Student: Which surface of the target does this binder cover?

Tutor: A mostly helical face of a tetratricopeptide repeat-containing protein from Microbacteriaceae, where nonpolar patches lie among charged side chains. The binder is a helical minibinder of 86 residues.

Student: The target sequence is: MLLRLLGRLDEAYEVANEAVRQARFTGDREQLLGARIRRAQVLQYQGKTDEAVVELTGCVDEARGREWTGLEAFAVQSRGKVHFDAGDYENALADMTAAVFLREKLGASPAEIQAALTAVAVVQSALEAQRASAWAPGSGSGSESRSEPNDEGGGDHA

The starting binder is: SPLEVIEAELFWFTDNPMLREAIRDFVREAEEAGEDDEIDVLERLIRLLERRLEEAREEGDEVNAVDITAAIVAAERRLERLRRRR

Modelled complex:
Amino acid sequence: MLLRLLGRLDEAYEVANEAVRQARFTGDREQLLGARIRRAQVLQYQGKTDEAVVELTGCVDEARGREWTGLEAFAVQSRGKVHFDAGDYENALADMTAAVFLREKLGASPAEIQAALTAVAVVQSALEAQRASAWAPGSGSGSESRSEPNDEGGGDHA
Amino acid sequence: SPLEVIEAELFWFTDNPMLREAIRDFVREAEEAGEDDEIDVLERLIRLLERRLEEAREEGDEVNAVDITAAIVAAERRLERLRRRR
Repeated sequence: MLLRLLGRLDEAYEVANEAVRQARFTGDREQLLGARIRRAQVLQYQGKTDEAVVELTGCVDEARGREWTGLEAFAVQSRGKVHFDAGDYENALADMTAAVFLREKLGASPAEIQAALTAVAVVQSALEAQRASAWAPGSGSGSESRSEPNDEGGGDHA
Repeated sequence: SPLEVIEAELFWFTDNPMLREAIRDFVREAEEAGEDDEIDVLERLIRLLERRLEEAREEGDEVNAVDITAAIVAAERRLERLRRRR
């Protein structure tokens, strides 16, 4: 399993990197930016978190400067996912929220906006759980002495 | 719900419309079937994505191949986390 996954990531990186080289040769800068975002997503899964954030930040800045709002949304969303996987839920929330605003600006469908809002809600819940852990979990009421992890059996339809 | 989290992680990850539609349709079918075993659902999703990856490779579709591979990786990481907590 792990060795198979690493082989897929290496192959994906080679393909993504070739797409970057091809777009650079053709001079199609919009295609180039899209290829860079995709390559950075592969870097994230290779565990190169800081490198992915740096690349995606550059992609956000270029998309914004060129007024390519669709690519800006894609780059910001991708950076938010990198932050989320790294447990940086504050930066993840900022990026995912920004992506919603950008997709609204683009006139994205109601279904696409709802999916984006669902992702924001997932990040918000993770942030709240992280903050609750940091603030003396369990001692805030004093008398309940212990708790179990959340019971998954009760939440499926909620 | 577990299926909503899967959809959000994978759907939000990509801007590829074909892949987003495939994931949304797959999750909808799983919900309609009443499937609630997240591990089984992810294993089936990975098999679907692997078939789509082979098709993309045969057609020389590099953009789809990268996007599908990333989705497989994301699904496999989620699956690994779930198996460790069981």

How is each swap judged?

Tutor: Against the parent, meaning the best design so far. The structures are models, and the binding effects are predicted from them, not measured.

Student: The first round puts serine in place of the binder's Phe13. What happens?

Tutor: The prediction is about level, so the parent stays. In helix 1, Phe13 rests against target Tyr45 and Lys81. Serine gives up both contacts but keeps the backbone hydrogen bond to target Gln41, suggesting that the ring adds little.

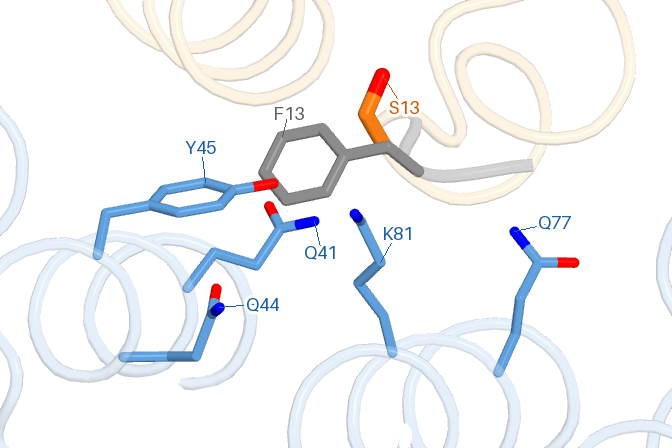
Serine in place of Phe13 near target Gln41, Tyr45 and Lys81, with the old side chain gray, the new one orange and target residues blue. Here and below, any dashes link polar atoms that lie close in one sampled model; the text counts only contacts that most of the models share.

Student: What about valine in place of Ala65, with isoleucine in place of Thr69?

Tutor: The pair comes out ahead in the prediction and is carried forward. Both sit in helix 4. Val65 reaches target Val15, where alanine has no steady contact. Ile69 keeps threonine's contacts with target Arg8 and Ala12 and adds Glu11. More nonpolar surface is probably buried, but neither swap can take the credit alone.

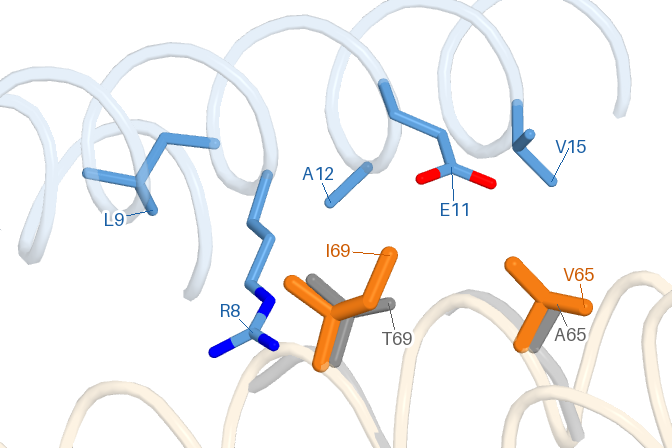
Valine in place of Ala65 and isoleucine in place of Thr69, with target Arg8, Glu11, Ala12 and Val15.

Student: And alanine in place of Glu4, with phenylalanine in place of Asp15?

Tutor: The predicted effect is negative, and both are dropped. Glu4 in helix 1 only grazes target Thr118, and alanine has no steady partner. In the following loop, Phe15 still touches target Phe74 but loses aspartate's salt bridge to target Arg103. That loss is a plausible cause, though this round does not isolate it.

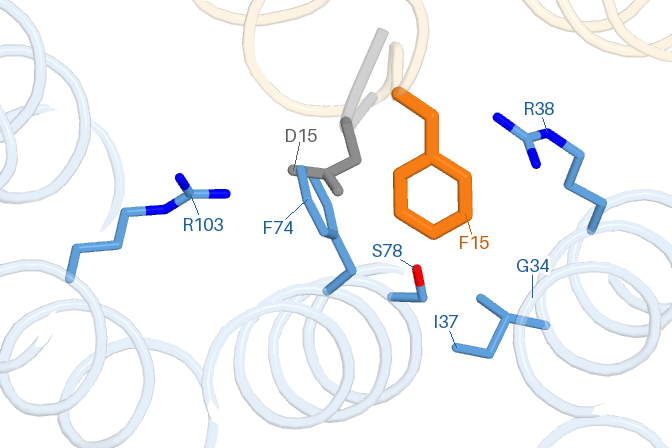
Phenylalanine in place of Asp15, with target Phe74 and Arg103.

Student: How does arginine in place of Ala74 fare?

Tutor: It outperforms in silico and joins the parent. Alanine here in helix 4 touches only target Tyr45. Arginine keeps that contact, reaches target Ala158 and forms a salt bridge with target Asp85. The binder also shifts, bringing its Phe11 against target Gln77 and Lys81, with a backbone hydrogen bond to the latter. The gain may reflect the charge pair, the new seating or both.

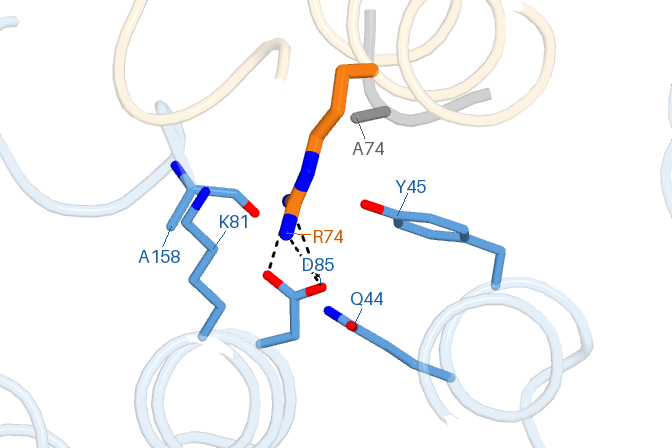
Arginine in place of Ala74, with target Tyr45, Asp85 and Ala158.

Student: What does methionine in place of Phe11 do?

Tutor: It comes out far behind in the prediction, so Phe11 stays. From helix 1, the ring lies against target Gln77, Lys81, Met96, Ala116 and Ala119. Methionine holds none of these steadily, and the backbone hydrogen bond to Lys81 passes to binder Trp12. The site seems to need a broad, rigid ring more than a flexible nonpolar chain.

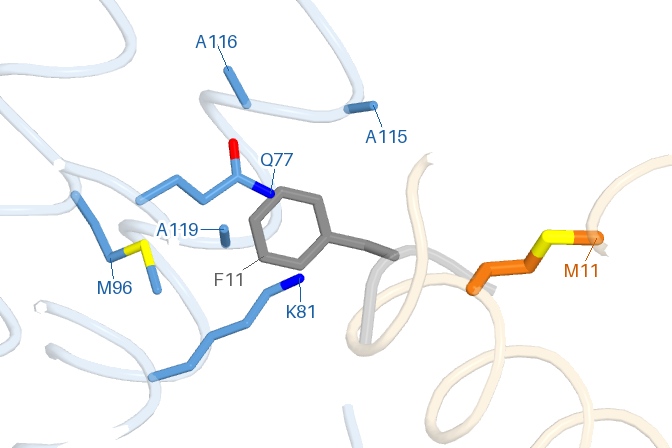
Methionine in place of Phe11, with target Gln77, Lys81, Met96 and Ala119.

Student: And aspartate in place of Glu76?

Tutor: The prediction hardly moves, and the parent stands. Glu76 in helix 4 touches target Met1 and Leu5, while the shorter aspartate reaches only Leu5. The Met1 contact appears dispensable.

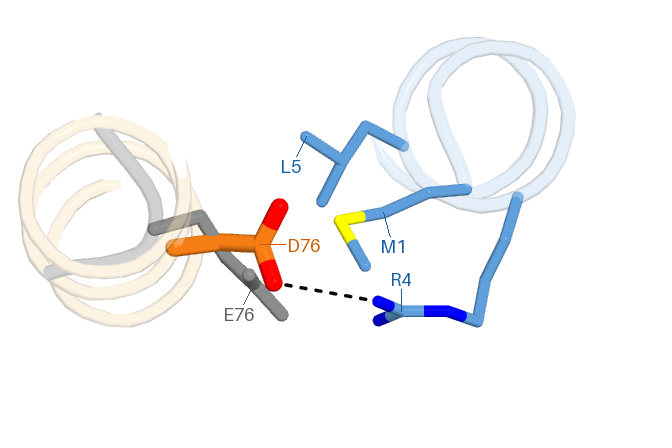
Aspartate in place of Glu76, with target Met1, Arg4 and Leu5.

Student: What of glutamate in place of Val63, plus tyrosine in place of Ile72?

Tutor: They tie with the parent in silico and are not kept. Both are in helix 4. Glu63 retains valine's contact with target Arg38 and adds a salt bridge. Where Ile72 only brushes target Leu5 and Arg8, tyrosine lies against both and hydrogen-bonds to Arg8. The contacts do not explain why nothing is gained.

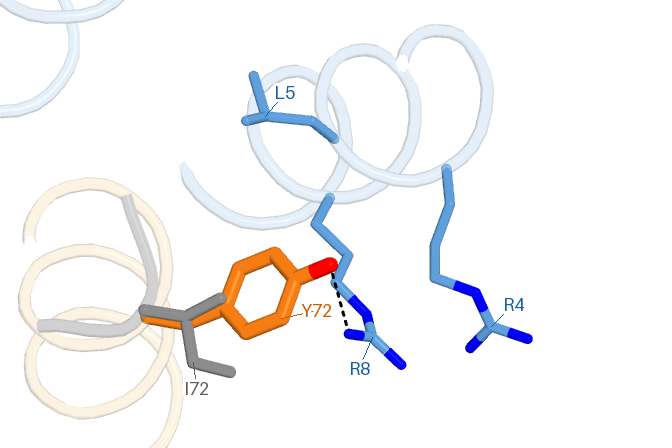
Tyrosine in place of Ile72, with target Arg4, Leu5 and Arg8.

Student: How about phenylalanine in place of Ile69?

Tutor: It underperforms in silico, so isoleucine remains. The ring keeps target Arg8 and Ala12 but loses Glu11. The binder shifts, and its Asp15 loses a hydrogen bond to target Gln41. Perhaps the ring is too bulky to sit between these helices without displacing the binder.

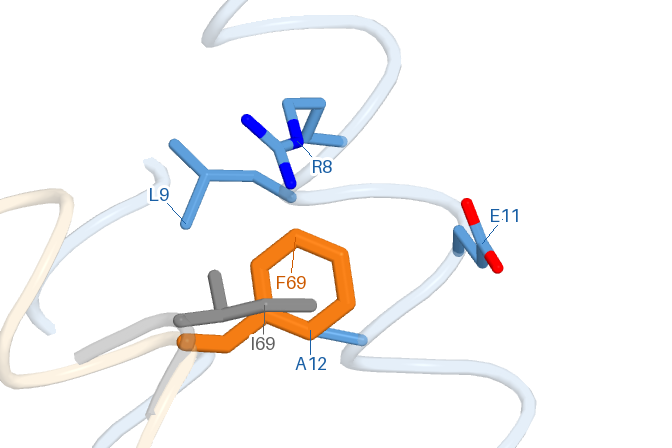
Phenylalanine in place of Ile69, with target Arg8, Glu11 and Ala12.

Student: And leucine in place of Ala70?

Tutor: The predicted effect is positive, making this the new parent. Alanine in helix 4 reaches only target Tyr45, whereas leucine also meets Gln41 and Val42. Nearby, binder Ile72 and Val73 gain contact with target Arg8, while binder Glu50 no longer lies against it. Leucine probably fills space that alanine leaves empty.

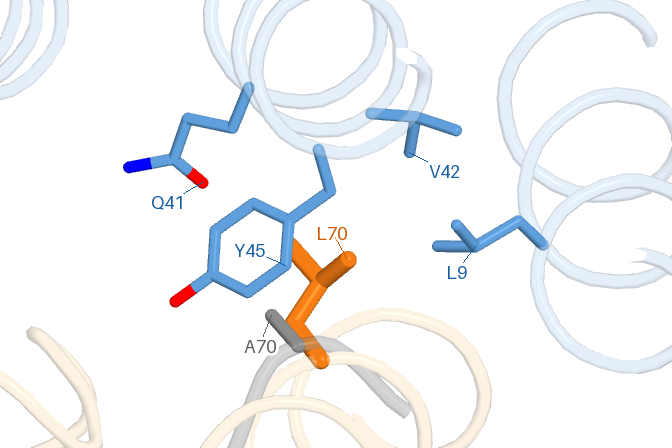
Leucine in place of Ala70, with target Gln41, Val42 and Tyr45.

Student: What follows from serine in place of Glu62?

Tutor: The predicted effect is neutral, so Glu62 stays. Glutamate in helix 4 leans on target Val15, while serine only skims Val15 and Ala19. A long side chain seems unnecessary here.

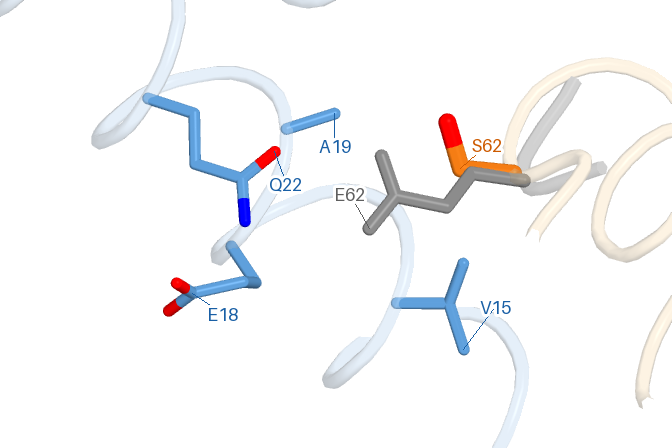
Serine in place of Glu62, with target Val15 and Ala19.

Student: And asparagine in place of Glu62, with threonine in place of Ile69?

Tutor: This round comes out even in the prediction, and neither swap is kept. Asparagine preserves the contact with target Val15. Threonine keeps target Arg8 and Ala12 but loses Glu11. This hints that isoleucine is not essential, although new contacts from binder Arg74 and Arg81 to target Asp156 could mask a cost.

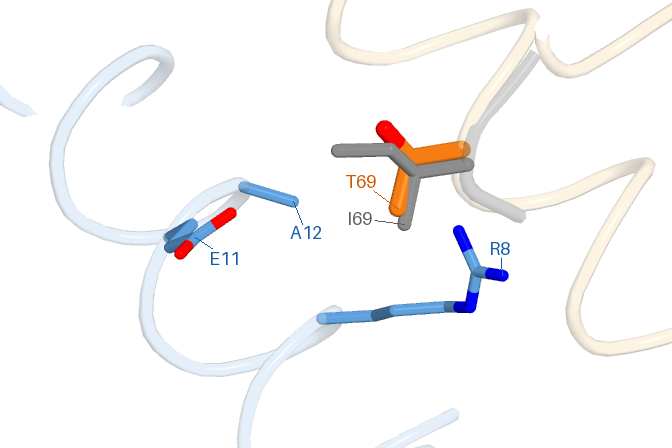
Threonine in place of Ile69, with target Arg8, Glu11 and Ala12.

Student: What about proline in place of Val63?

Tutor: It performs about the same in silico, leaving the parent unchanged. Both residues touch target Arg38. Proline often disrupts helices, but is probably tolerated because it sits near the start of helix 4.

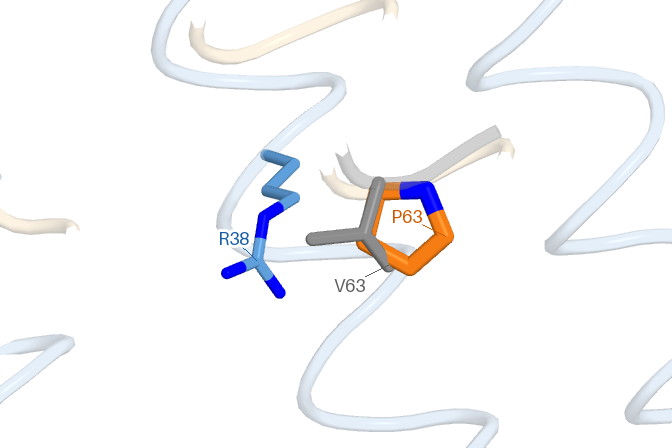
Proline in place of Val63, with target Arg38.

Student: How do isoleucine in place of Leu70 and glutamine in place of Glu76 fare?

Tutor: They draw level in the prediction and are set aside. Ile70 keeps target Gln41 and Tyr45 but loses Val42, while Gln76 adds target Met1 to the Leu5 contact. Either branched side chain may serve at position 70, unless the two swaps offset each other.

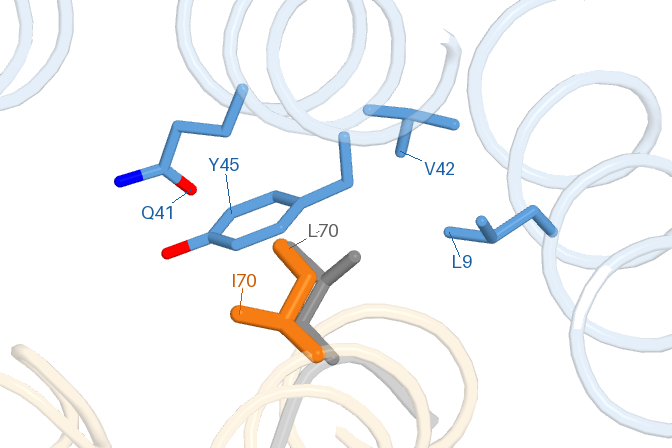
Isoleucine in place of Leu70, with target Gln41, Val42 and Tyr45.

Student: And tyrosine in place of Phe11, with alanine in place of Val63?

Tutor: There is no clear predicted change, so the parent holds. Tyrosine keeps phenylalanine's contacts, adds target Ala115 and Ala116, and hydrogen-bonds to target Gln77. Ala63 still touches target Arg38. Elsewhere, binder Arg74 loses target Tyr45 and Asp85, so gains and losses may cancel. The result fits a preference for an aromatic ring at position 11.

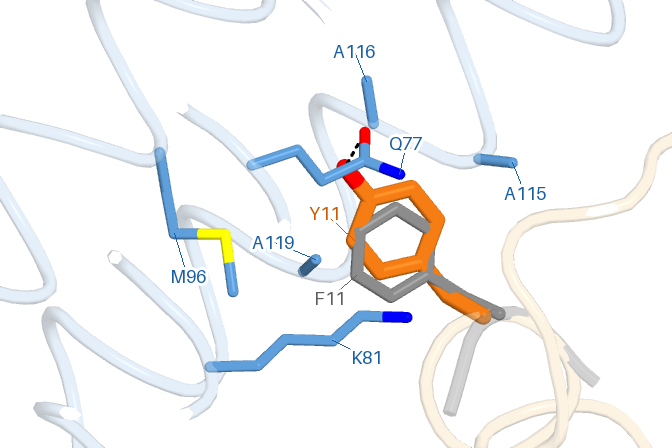
Tyrosine in place of Phe11, with target Gln77, Lys81, Met96, Ala115 and Ala116.

Student: What does arginine in place of Val5 do?

Tutor: The prediction is essentially unchanged, and valine stays. Neither side chain makes steady contact with the target from this position in helix 1.

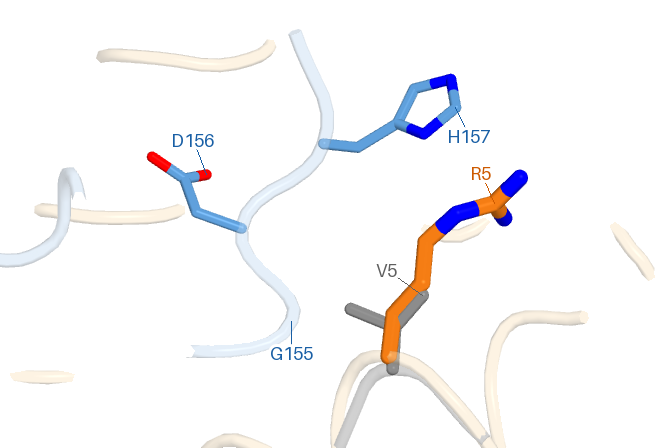
Arginine in place of Val5, with target Gly155, Asp156 and His157.

Student: Which design is best overall?

Tutor: The one carrying Val65, Ile69, Leu70 and Arg74. It comes out far ahead of the start in the prediction, and its interface is modelled with confidence.

Its sequence is: SPLEVIEAELFWFTDNPMLREAIRDFVREAEEAGEDDEIDVLERLIRLLERRLEEAREEGDEVNVVDIILAIVRAERRLERLRRRR

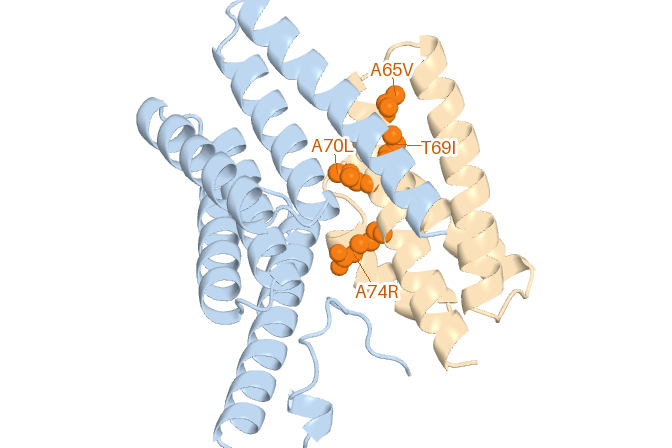
The whole final complex, with the target pale blue, the binder pale orange and side chains that differ from the start as orange spheres.

Student: So what does this target want from a binder?

Tutor: The predictions favor an aromatic ring at binder position 11, against target Gln77, Lys81, Met96 and Ala119. Beside it, Trp12, never varied, covers target Phe84, Val122 and Val123. Aspartate seems to suit position 15, where it ends up pairing with target Lys81 and hydrogen-bonding to Gln41 and Gln77.

Along helix 4, they favor medium-sized, branched, mostly nonpolar side chains: position 65 by target Val15, 69 by target Arg8 and Ala12, and 70 by target Gln41 and Tyr45. They also favor arginine at 74, within reach of target Asp85. Binder positions 5, 13, 62, 63, 72 and 76 appear to tolerate the swaps tried. The things to avoid are methionine at 11, a bulky ring at 69 and, less certainly, trading the charge at 15 for a nonpolar ring.